# Reading an antibody interface with a Geodermatophilus zinc finger

The starting design is an antibody Fv, whose VH and VL domains sit side by side against a zinc-finger protein from Geodermatophilus. All structures and binding effects here are computed, and none has been tested experimentally.

Target sequence: MSAPTVAATVVAARSRAHGPTTALWHAVSLHRPTAEVDGACELTLCGSLARIDVDQPWPTPARDVCPACVVLTR

Starting design: VH: QVQLKESGPGLVAPSQSLSITCTVSGFSITYYAVNWVRQPPGKGLEWLGMIEFDGRTNYNSALKSRLSISKDNSKSQVFLKMNSLHTDDTARYYCARGSSEGMDYWGQGTTLTVSS VL: DIQMTQSPASLSASVGETVTITCRASGNINKQLAWYQQKQGKSPQLLVYYASKLADGVPSRFSGSGSGTQYSLKINSLQPEDFGSYYCQHYYSYPLTFGGGTKLEIK

Predicted starting complex, target first:
């Protein structure tokens, strides 16, 4: 999966910090309308859990971005 | 082709440690998480833990004091270590790639027998 | 931790029948649920993700449904290759837990 199809909606999601590592912004293929997002975590393209933020665009201008998700969405 | 293959010792005595290696090809473990799952003979699947693209780990709560997952990105290998083995740890051990669709590719599994 | 209660534990059915397998989560998992099929002697394979989305190559006779704490896998018009074990798994939060499994046997 090097990039989502035209039908997919990709949104940003925030991981939690874990030990010495900082939280990162990840990409999620959204399976529901953004109005139905309820703050639950979803699986990111790289297979981790992160919380969707419908107000954060993907690609995100933020610095702390998951490089795996960048590669998987290009 | 995405492939995962587990290799381990086969037979181990109780109280010893287990090391199993998952060797992958067709994808990079710097882009995808890898999960570990076991299945005792005739029983169901039990998630053990996973390692994320950057080395973060998450573990089964009941087992986390005995588990360690690590990886070597340059060798495309993920390692499962489990200490203080019991006969109840006898199972087939699988590694599986994690993606947005869940565990989409699985290895064939390797059998561990814990017996005195 | 969220526990998955899967039922039935075993089920006998004939080719051509329709069967339903259920999973109940101990808390809301918001459709973050996958179904896996494991044929005798083989590794598990992903069938369904996000409660109702079929994985690539999965026949349309499989369908998943549910929300909140209640989820089902339905198999219409059973084929000989469908016999084996089925597992649900949530991925709402860590740890990711499986249901106890359902063994589907030929009658």
């Amino acid at each position: 999966m090097s990039a989502p199809t035209v039908a997919a909606t990709v949104v940003a999601a925030r991981s939690r910090a874990h030990g010495p590592t900082t939280a990162l912004w990840h990409a999620v293929s959204l399976h529901r309308p953004t109005a139905e997002v309820d703050g639950a975590c979803e699986l990111t393209l790289c297979g981790s859990l992160a919380r969707i933020d419908v107000d954060q665009p993907w690609p995100t201008p933020a610095r702390d971005v998951c490089p795996a998700c960048v590669v998987l969405t290009r | 082709q995405v492939q995962l293959k587990e290799s381990g010792p086969g037979l181990v005595a109780p109280s010893q440690s287990l090391s199993i290696t998952c060797t992958v090809s067709g994808f990079s473990i710097t882009y995808y998480a890898v999960n570990w799952v076991r299945q005792p003979p005739g029983k169901g699947l039990e998630w053990l833990g996973m390692i994320e693209f950057d080395g973060r780990t998450n573990y089964n709560s009941a087992l986390k004091s005995r588990l360690s997952i690590s990886k070597d990105n340059s060798k495309s290998q993920v390692f499962l270590k489990m200490n203080s083995l019991h006969t109840d740890d006898t199972a087939r051990y699988y590694c599986a790639r994690g993606s947005s669709e869940g565990m989409d590719y699985w290895g064939q599994g390797t059998t561990l027998t814990v017996s005195s | 931790d969220i526990q998955m209660t899967q039922s039935p534990a075993s089920l006998s059915a004939s080719v051509g029948e329709t069967v339903t397998i259920t999973c109940r989560a101990s808390g809301n998992i918001n459709k973050q649920l996958a179904w896996y099929q494991q044929k005798q002697g083989k590794s598990p394979q992903l069938l369904v993700y996000y409660a109702s989305k079929l994985a690539d190559g999965v026949p349309s006779r499989f369908s998943g449904s549910g929300s909140g704490t209640q989820y089902s896998l339905k198999i219409n018009s059973l084929q000989p290759e469908d016999f084996g074990s089925y597992y649900c798994q949530h991925y709402y939060s860590y740890p990711l837990t499986f249901g106890g499994g359902t063994k589907l046997e030929i009658k």

Numbering runs sequentially along each chain, without an antibody numbering scheme. Binder residues are marked VH or VL.

VH Y31, Y32 and F53 cover a largely hydrophobic patch around target P67, A68, V71 and L72. VH A33 and S100 make backbone hydrogen bonds with target C46 and T44, while VH R56 reaches target H18 and T21. VL lies along target H31, R32, E42, L43 and L49.

## Round 1: VH R56S and S99T

Is predicted binding worse or better with VH R56S and S99T? Much worse.

VH R56 rests against target H18 and T21 and hydrogen-bonds to S15, T21 and the backbone of R16 and T22. VH S99 skirts target L43, T44, L45 and G47. The variant cannot be placed reliably. Serine may be too short at 56, or threonine too bulky at 99, and the pair leaves this unresolved.

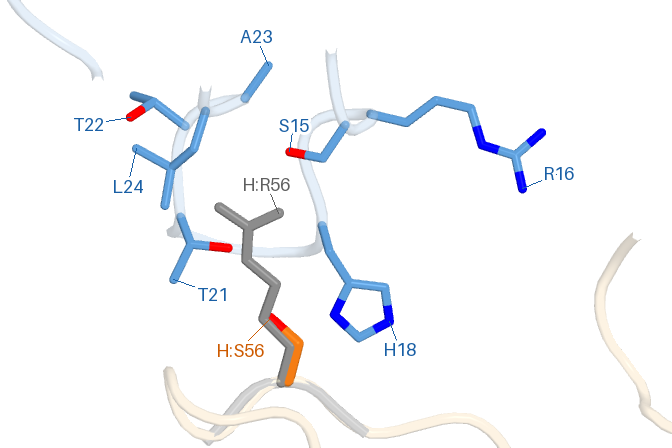
VH R56S is overlaid on the earlier pose near target S15, R16, H18 and T21, with the old side chain gray, the new one orange and the target blue. Here and below, any dashes link polar atoms that lie close in one sampled model; the discussion ignores those that don't recur across predictions.

## Round 2: VH A33S

By your best estimate, does VH A33S strengthen, weaken or preserve binding? It weakens it greatly, by this prediction.

VH A33 lies against target G47 and shares a backbone hydrogen bond with C46. With serine, no dependable pose emerges. Backbones this close probably leave little room for a hydroxyl, which would also need a hydrogen-bond partner.

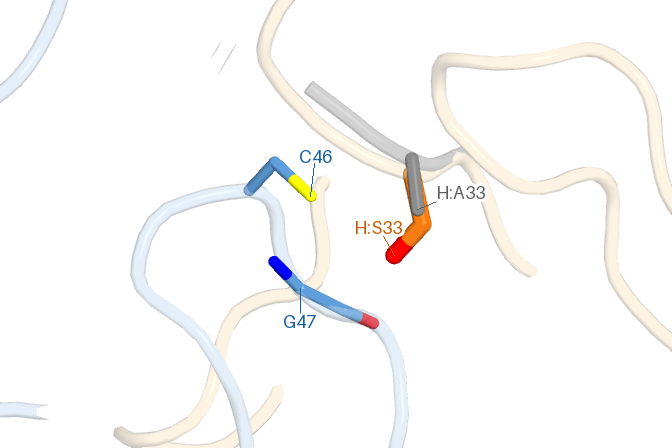
VH A33S is overlaid on the earlier pose beside target C46 and G47.

## Round 3: VL Y49P and Y91L

Would a variant with VL Y49P and Y91L be expected to bind better or worse than the best design so far? Better, and both replacements are carried forward.

Leucine at VL 91 keeps the tyrosine's contact with target L43, a natural hydrophobic pairing. Proline at framework position VL 49 gives up contact with target H31, and VL Y50 loses its hydrogen bond to target R32. These losses do not explain the gain, and neither replacement can be credited alone.

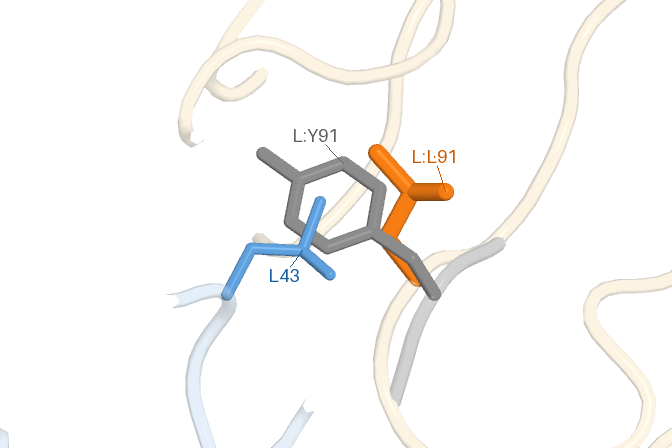
VL Y91L is shown beside target L43.

## Round 4: VH D54N, VH R56I and VL Y92N

Does predicted binding get worse or better with VH D54N, VH R56I and VL Y92N? Better, so all three stay.

Isoleucine at VH 56 drops arginine's hydrogen bond to the target R16 backbone but still rests against H18 and T21. Nonpolar bulk therefore seems adequate here. VH 54 remains at the fringe of target T21 and L24, as does VL 92 at target C41 and L49. Hydrogen bonds from VH E52 to target S48 and from VL N30 to target R32 disappear, leaving the source of the gain unclear.

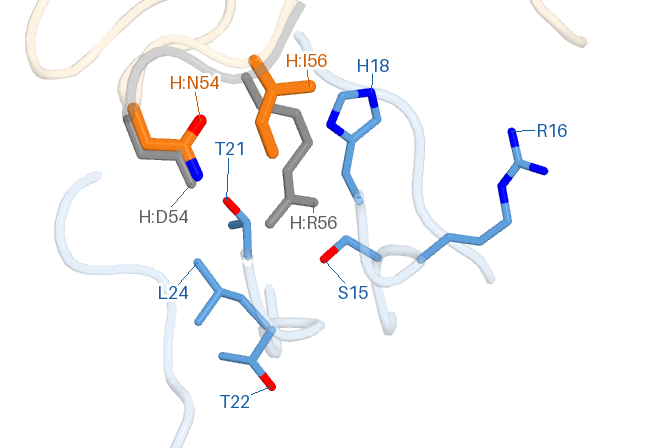
VH R56I and D54N are shown near target R16, H18, T21 and L24.

## Round 5: VH N54I

Would you estimate that VH N54I strengthens, weakens or preserves binding? It weakens it, by this estimate.

Where asparagine only grazes target T21 and L24, isoleucine settles against T21. Neighboring VH F53 trades target L24 for C46. The branched side chain may disturb this loop more than its new contact is worth.

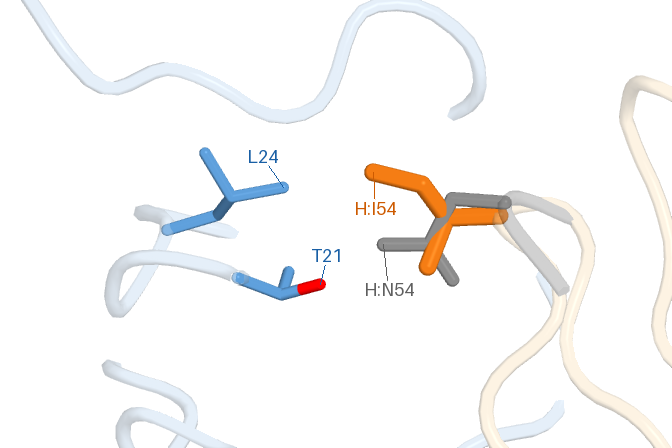
VH N54I is shown near target T21 and L24.

## Round 6: VL K31Y

Should the VL K31Y variant bind better or worse than the best design so far? Better, in the model, and the tyrosine is kept.

Both side chains lie against target R32. Lysine puts a positive charge beside another, whereas tyrosine offers a neutral aromatic face that suits arginine. That plausibly explains the gain, along with a hydrogen bond that forms between VL Q32 and target E42.

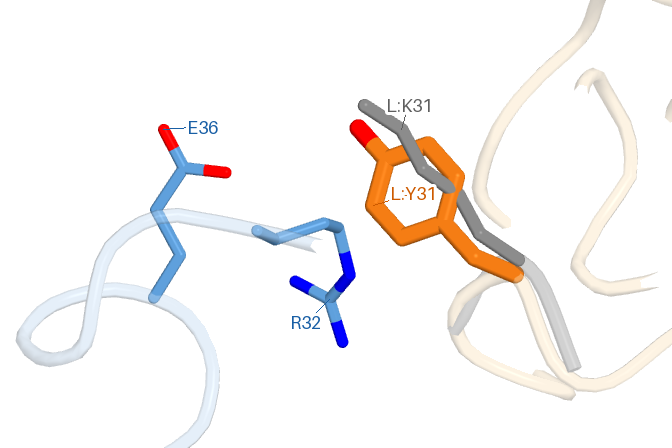
VL K31Y is shown with target R32 and E36.

## Round 7: VH F53L and N54Y

Is modeled binding worse or better with VH F53L and N54Y? Far worse.

VH F53 spans target L24, C66, P67 and A68, but leucine meets C46 instead. Tyrosine at VH 54 moves in from the fringe to cover target L24, C66 and P67. VH Y31 loses target L72, and hydrogen bonds shift around VL Q32 and Y50. Covering much the same patch from another position may unsettle the wider fit.

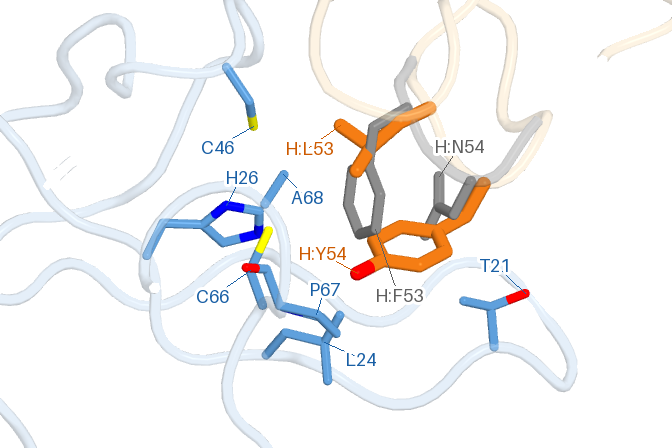
VH F53L and N54Y are shown among target L24, C46, C66, P67 and A68.

## Round 8: VH Y32V and VL L96D

What is your estimate for VH Y32V with VL L96D: is binding strengthened, weakened or preserved? Sharply weakened, by this prediction.

VH Y32 leans on target L72, and VL L96 just reaches target L49. The variant's position is too uncertain to assign contacts. Valine removes a ring and aspartate brings charge near a hydrophobic residue, so either could be responsible.

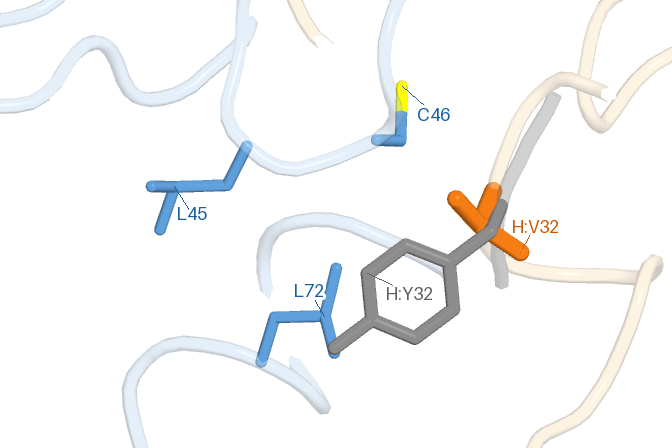
VH Y32V is overlaid on the earlier pose near target L45, C46 and L72.

## Round 9: VH Y31H, VL Y50F and VL N92L

Would a variant with VH Y31H, VL Y50F and VL N92L bind better or worse than the best design so far? The prediction is much worse.

Histidine at VH 31 keeps target A68 and V71 but loses L72. VL 50 still meets target H31, and VL 92 stays peripheral. VH E52 gains a hydrogen bond to target S48. A smaller, more polar ring may suit the hydrophobic helix poorly, though the missing VL 50 hydroxyl or the new leucine could also matter.

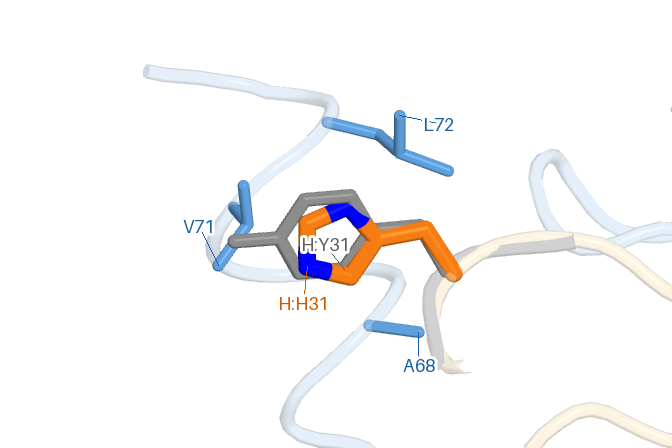
VH Y31H is shown against target A68, V71 and L72.

## Round 10: VL L91I

Is binding predicted to be worse or better with VL L91I? Worse.

Both isomers touch target L43, but with isoleucine VL Q32 loses its hydrogen bond to target E42. Since hydrophobicity hardly changes, shape is the likely cause: isoleucine branches closer to the backbone.

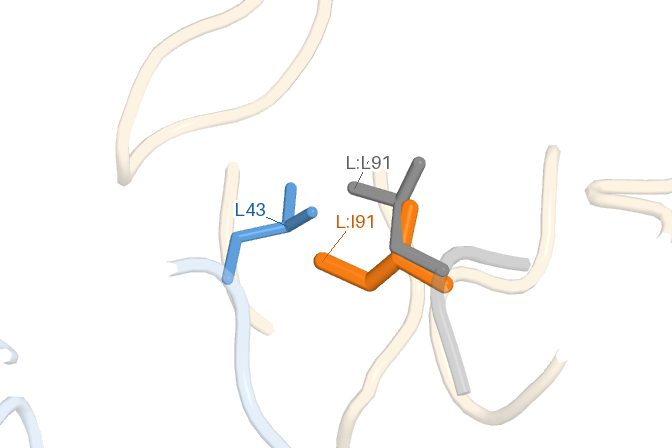
VL L91I is shown beside target L43.

## Round 11: VH E101K and VL P49Y

By your estimate, do VH E101K and VL P49Y strengthen, weaken or preserve binding? They strengthen it, by this estimate, and both are carried forward.

The restored VL Y49 brushes target H31, while VL Y50 now rests against target R32 and hydrogen-bonds to it. VL Q32 switches its hydrogen bond from target E42 to the C41 backbone. Neither residue at VH 101 makes lasting target contact. Tyrosine may help position its neighbor, but an indirect effect of the charge reversal is also possible.

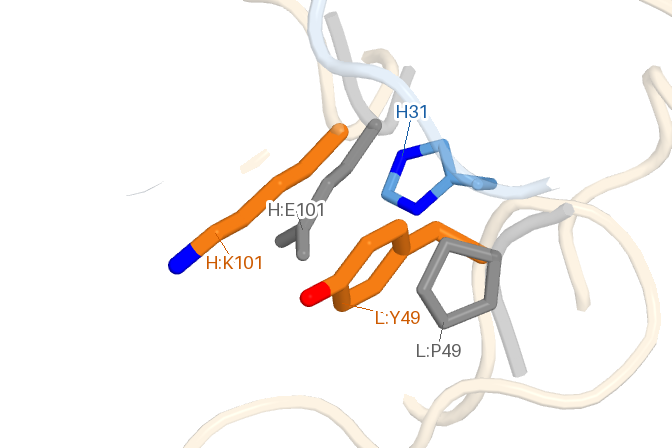
VL P49Y and VH E101K are shown with target H31.

## Round 12: VH S99R

Would the VH S99R variant be expected to bind better or worse than the best design so far? Far worse.

Serine sits at the edge of target L43, T44, L45 and G47, and with arginine the model finds no trustworthy arrangement. Together with the threonine variant in round 1, this suggests a tight space beside the backbone hydrogen bond of VH S100.

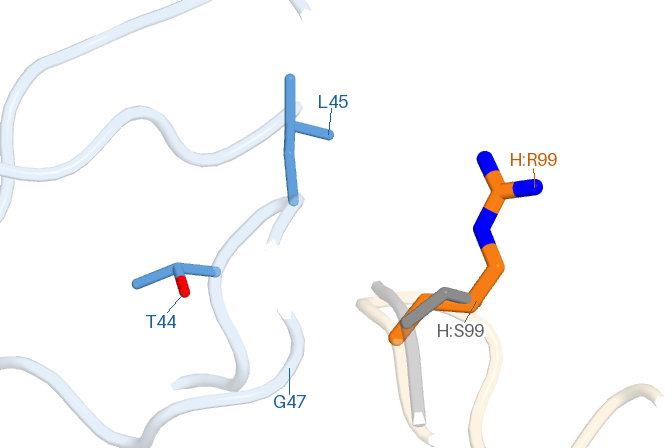
VH S99R is shown near target T44, L45 and G47.

## Round 13: VL Y31W and L91P

Is computed binding worse or better with VL Y31W and L91P? Much worse.

Tryptophan keeps target R32 and adds A3 and P4, while proline still touches target L43. New hydrogen bonds appear, yet VL Q32 and Y50 lose their close fit against target E42, as does VH E52 against target S48. Proline may distort its loop, although tryptophan cannot be cleared.

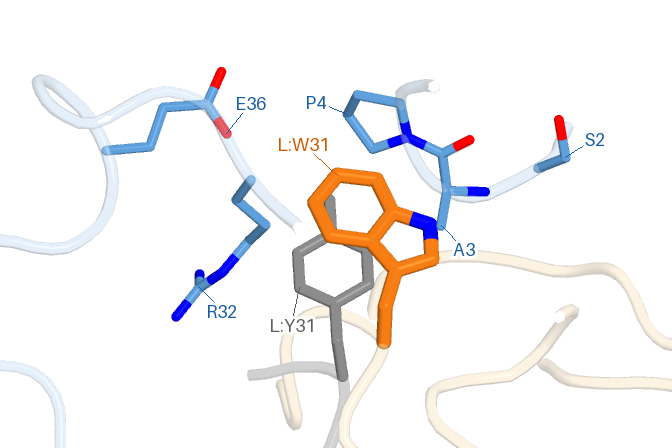
VL Y31W is shown with target A3, P4 and R32.

## Round 14: VH Y32S

Do you estimate that VH Y32S strengthens, weakens or preserves binding? It weakens it, in the model.

Tyrosine reaches target L72, whereas serine only skims C46. This single replacement suggests that hydrophobic cover for L72 is worth keeping.

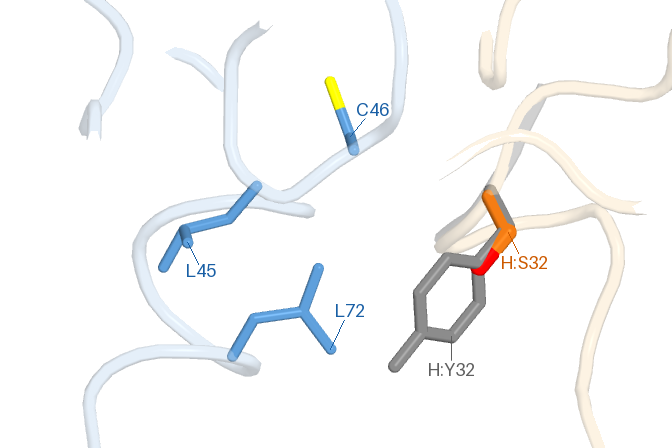
VH Y32S is shown near target L45, C46 and L72.

## Round 15: VH N54D, VL L91P and VL Y94W

Should a variant with VH N54D, VL L91P and VL Y94W bind better or worse than the best design so far? Far worse, as predicted.

Tryptophan at VL 94 still lies against target L49 but loses tyrosine's hydrogen bond to its backbone. VH 54 stays peripheral, and VL 91 keeps target L43. Much of round 13's rearrangement around target E42 and S48 recurs, which casts suspicion on the shared proline without isolating it.

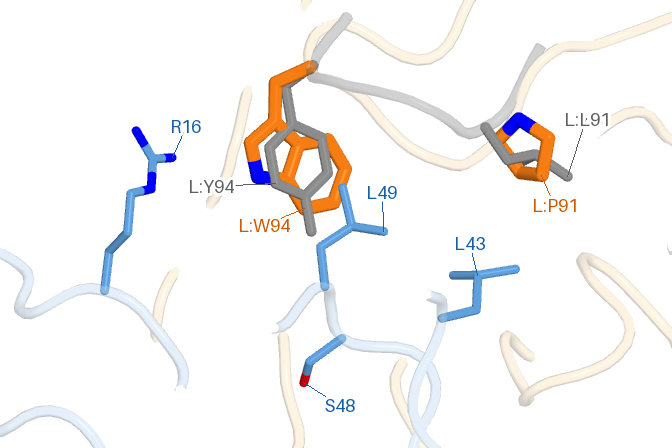
VL Y94W and L91P are shown near target L43, S48 and L49.

## Round 16: VH Y32F and VL L96V

Is predicted binding worse or better with VH Y32F and VL L96V? Neither; it is about the same, and the pair is not adopted.

Phenylalanine preserves the contact with target L72, while valine at VL 96 gives up a marginal one with target L49. The ring at VH 32 appears to matter more than its hydroxyl.

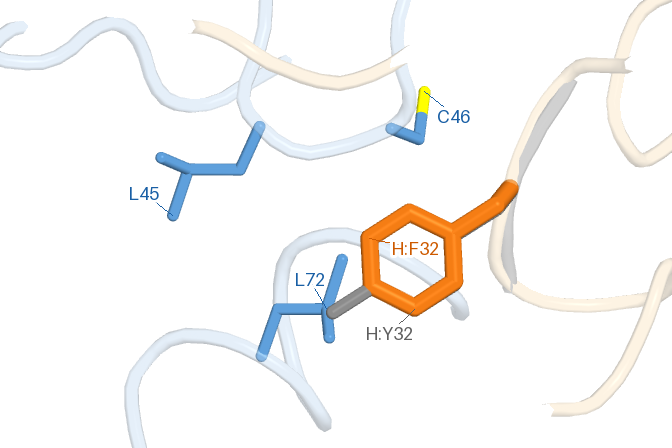
VH Y32F is shown near target L45, C46 and L72.

## Round 17: VH F53S

Would you estimate that VH F53S strengthens, weakens or preserves binding? It roughly preserves it, by this estimate, and phenylalanine stays.

The ring covers target L24, C66, P67 and A68, while serine only grazes C46, C66 and A68. The contacts do not explain why so little changes. Losing this ring is therefore unlikely to account for round 7 by itself.

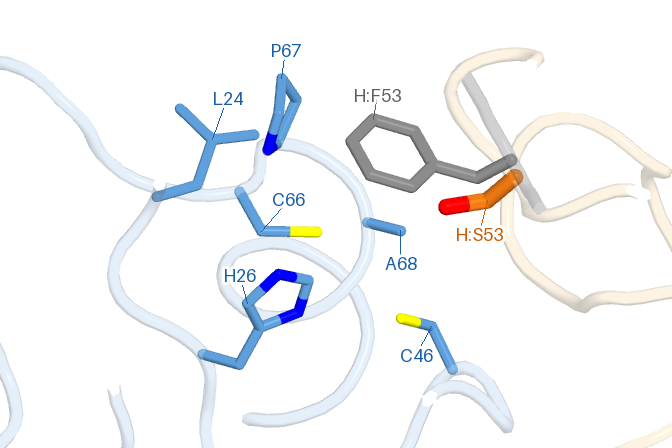
VH F53S is shown among target L24, C46, C66, P67 and A68.

## The resulting design

The best design overall comes from round 11. It carries VH D54N, R56I and E101K with VL K31Y, Y91L and Y92N, and VL 49 is back to tyrosine. Its interface is modeled with confidence, and its predicted binding is far better than the starting design's.

Final design: VH: QVQLKESGPGLVAPSQSLSITCTVSGFSITYYAVNWVRQPPGKGLEWLGMIEFNGITNYNSALKSRLSISKDNSKSQVFLKMNSLHTDDTARYYCARGSSKGMDYWGQGTTLTVSS VL: DIQMTQSPASLSASVGETVTITCRASGNINYQLAWYQQKQGKSPQLLVYYASKLADGVPSRFSGSGSGTQYSLKINSLQPEDFGSYYCQHLNSYPLTFGGGTKLEIK

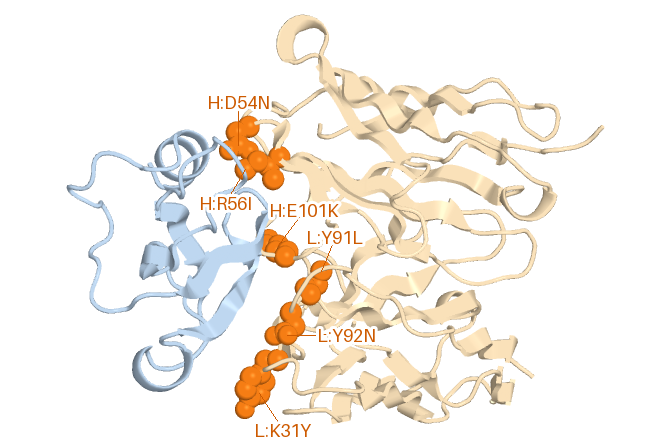
The whole final complex has the target in pale blue, the binder in pale orange and the side chains that differ from the start as orange spheres.

## What this target wants

The predictions favor small residues where the backbones meet: alanine at VH 33 and serine at VH 99, beside target T44 to G47. Around them, they favor an aromatic ring at VH 32 for target L72, leucine at VL 91 for target L43 and tyrosine at VL 31 for target R32.

Grouped replacements give softer support for tyrosine at VH 31 against the target helix and isoleucine at VH 56 against target H18 and T21. The same goes for tyrosines at VL 50 and 94, which combine close contact with hydrogen bonds. VH 53 tolerates serine despite its ring's broad contact.

The predictions argue against enlarging VH 33 or 99, placing bulky hydrophobic residues at VH 54, shrinking VH 32, and using isoleucine or, less certainly, proline at VL 91. Added contacts alone do not reliably signal better predicted binding.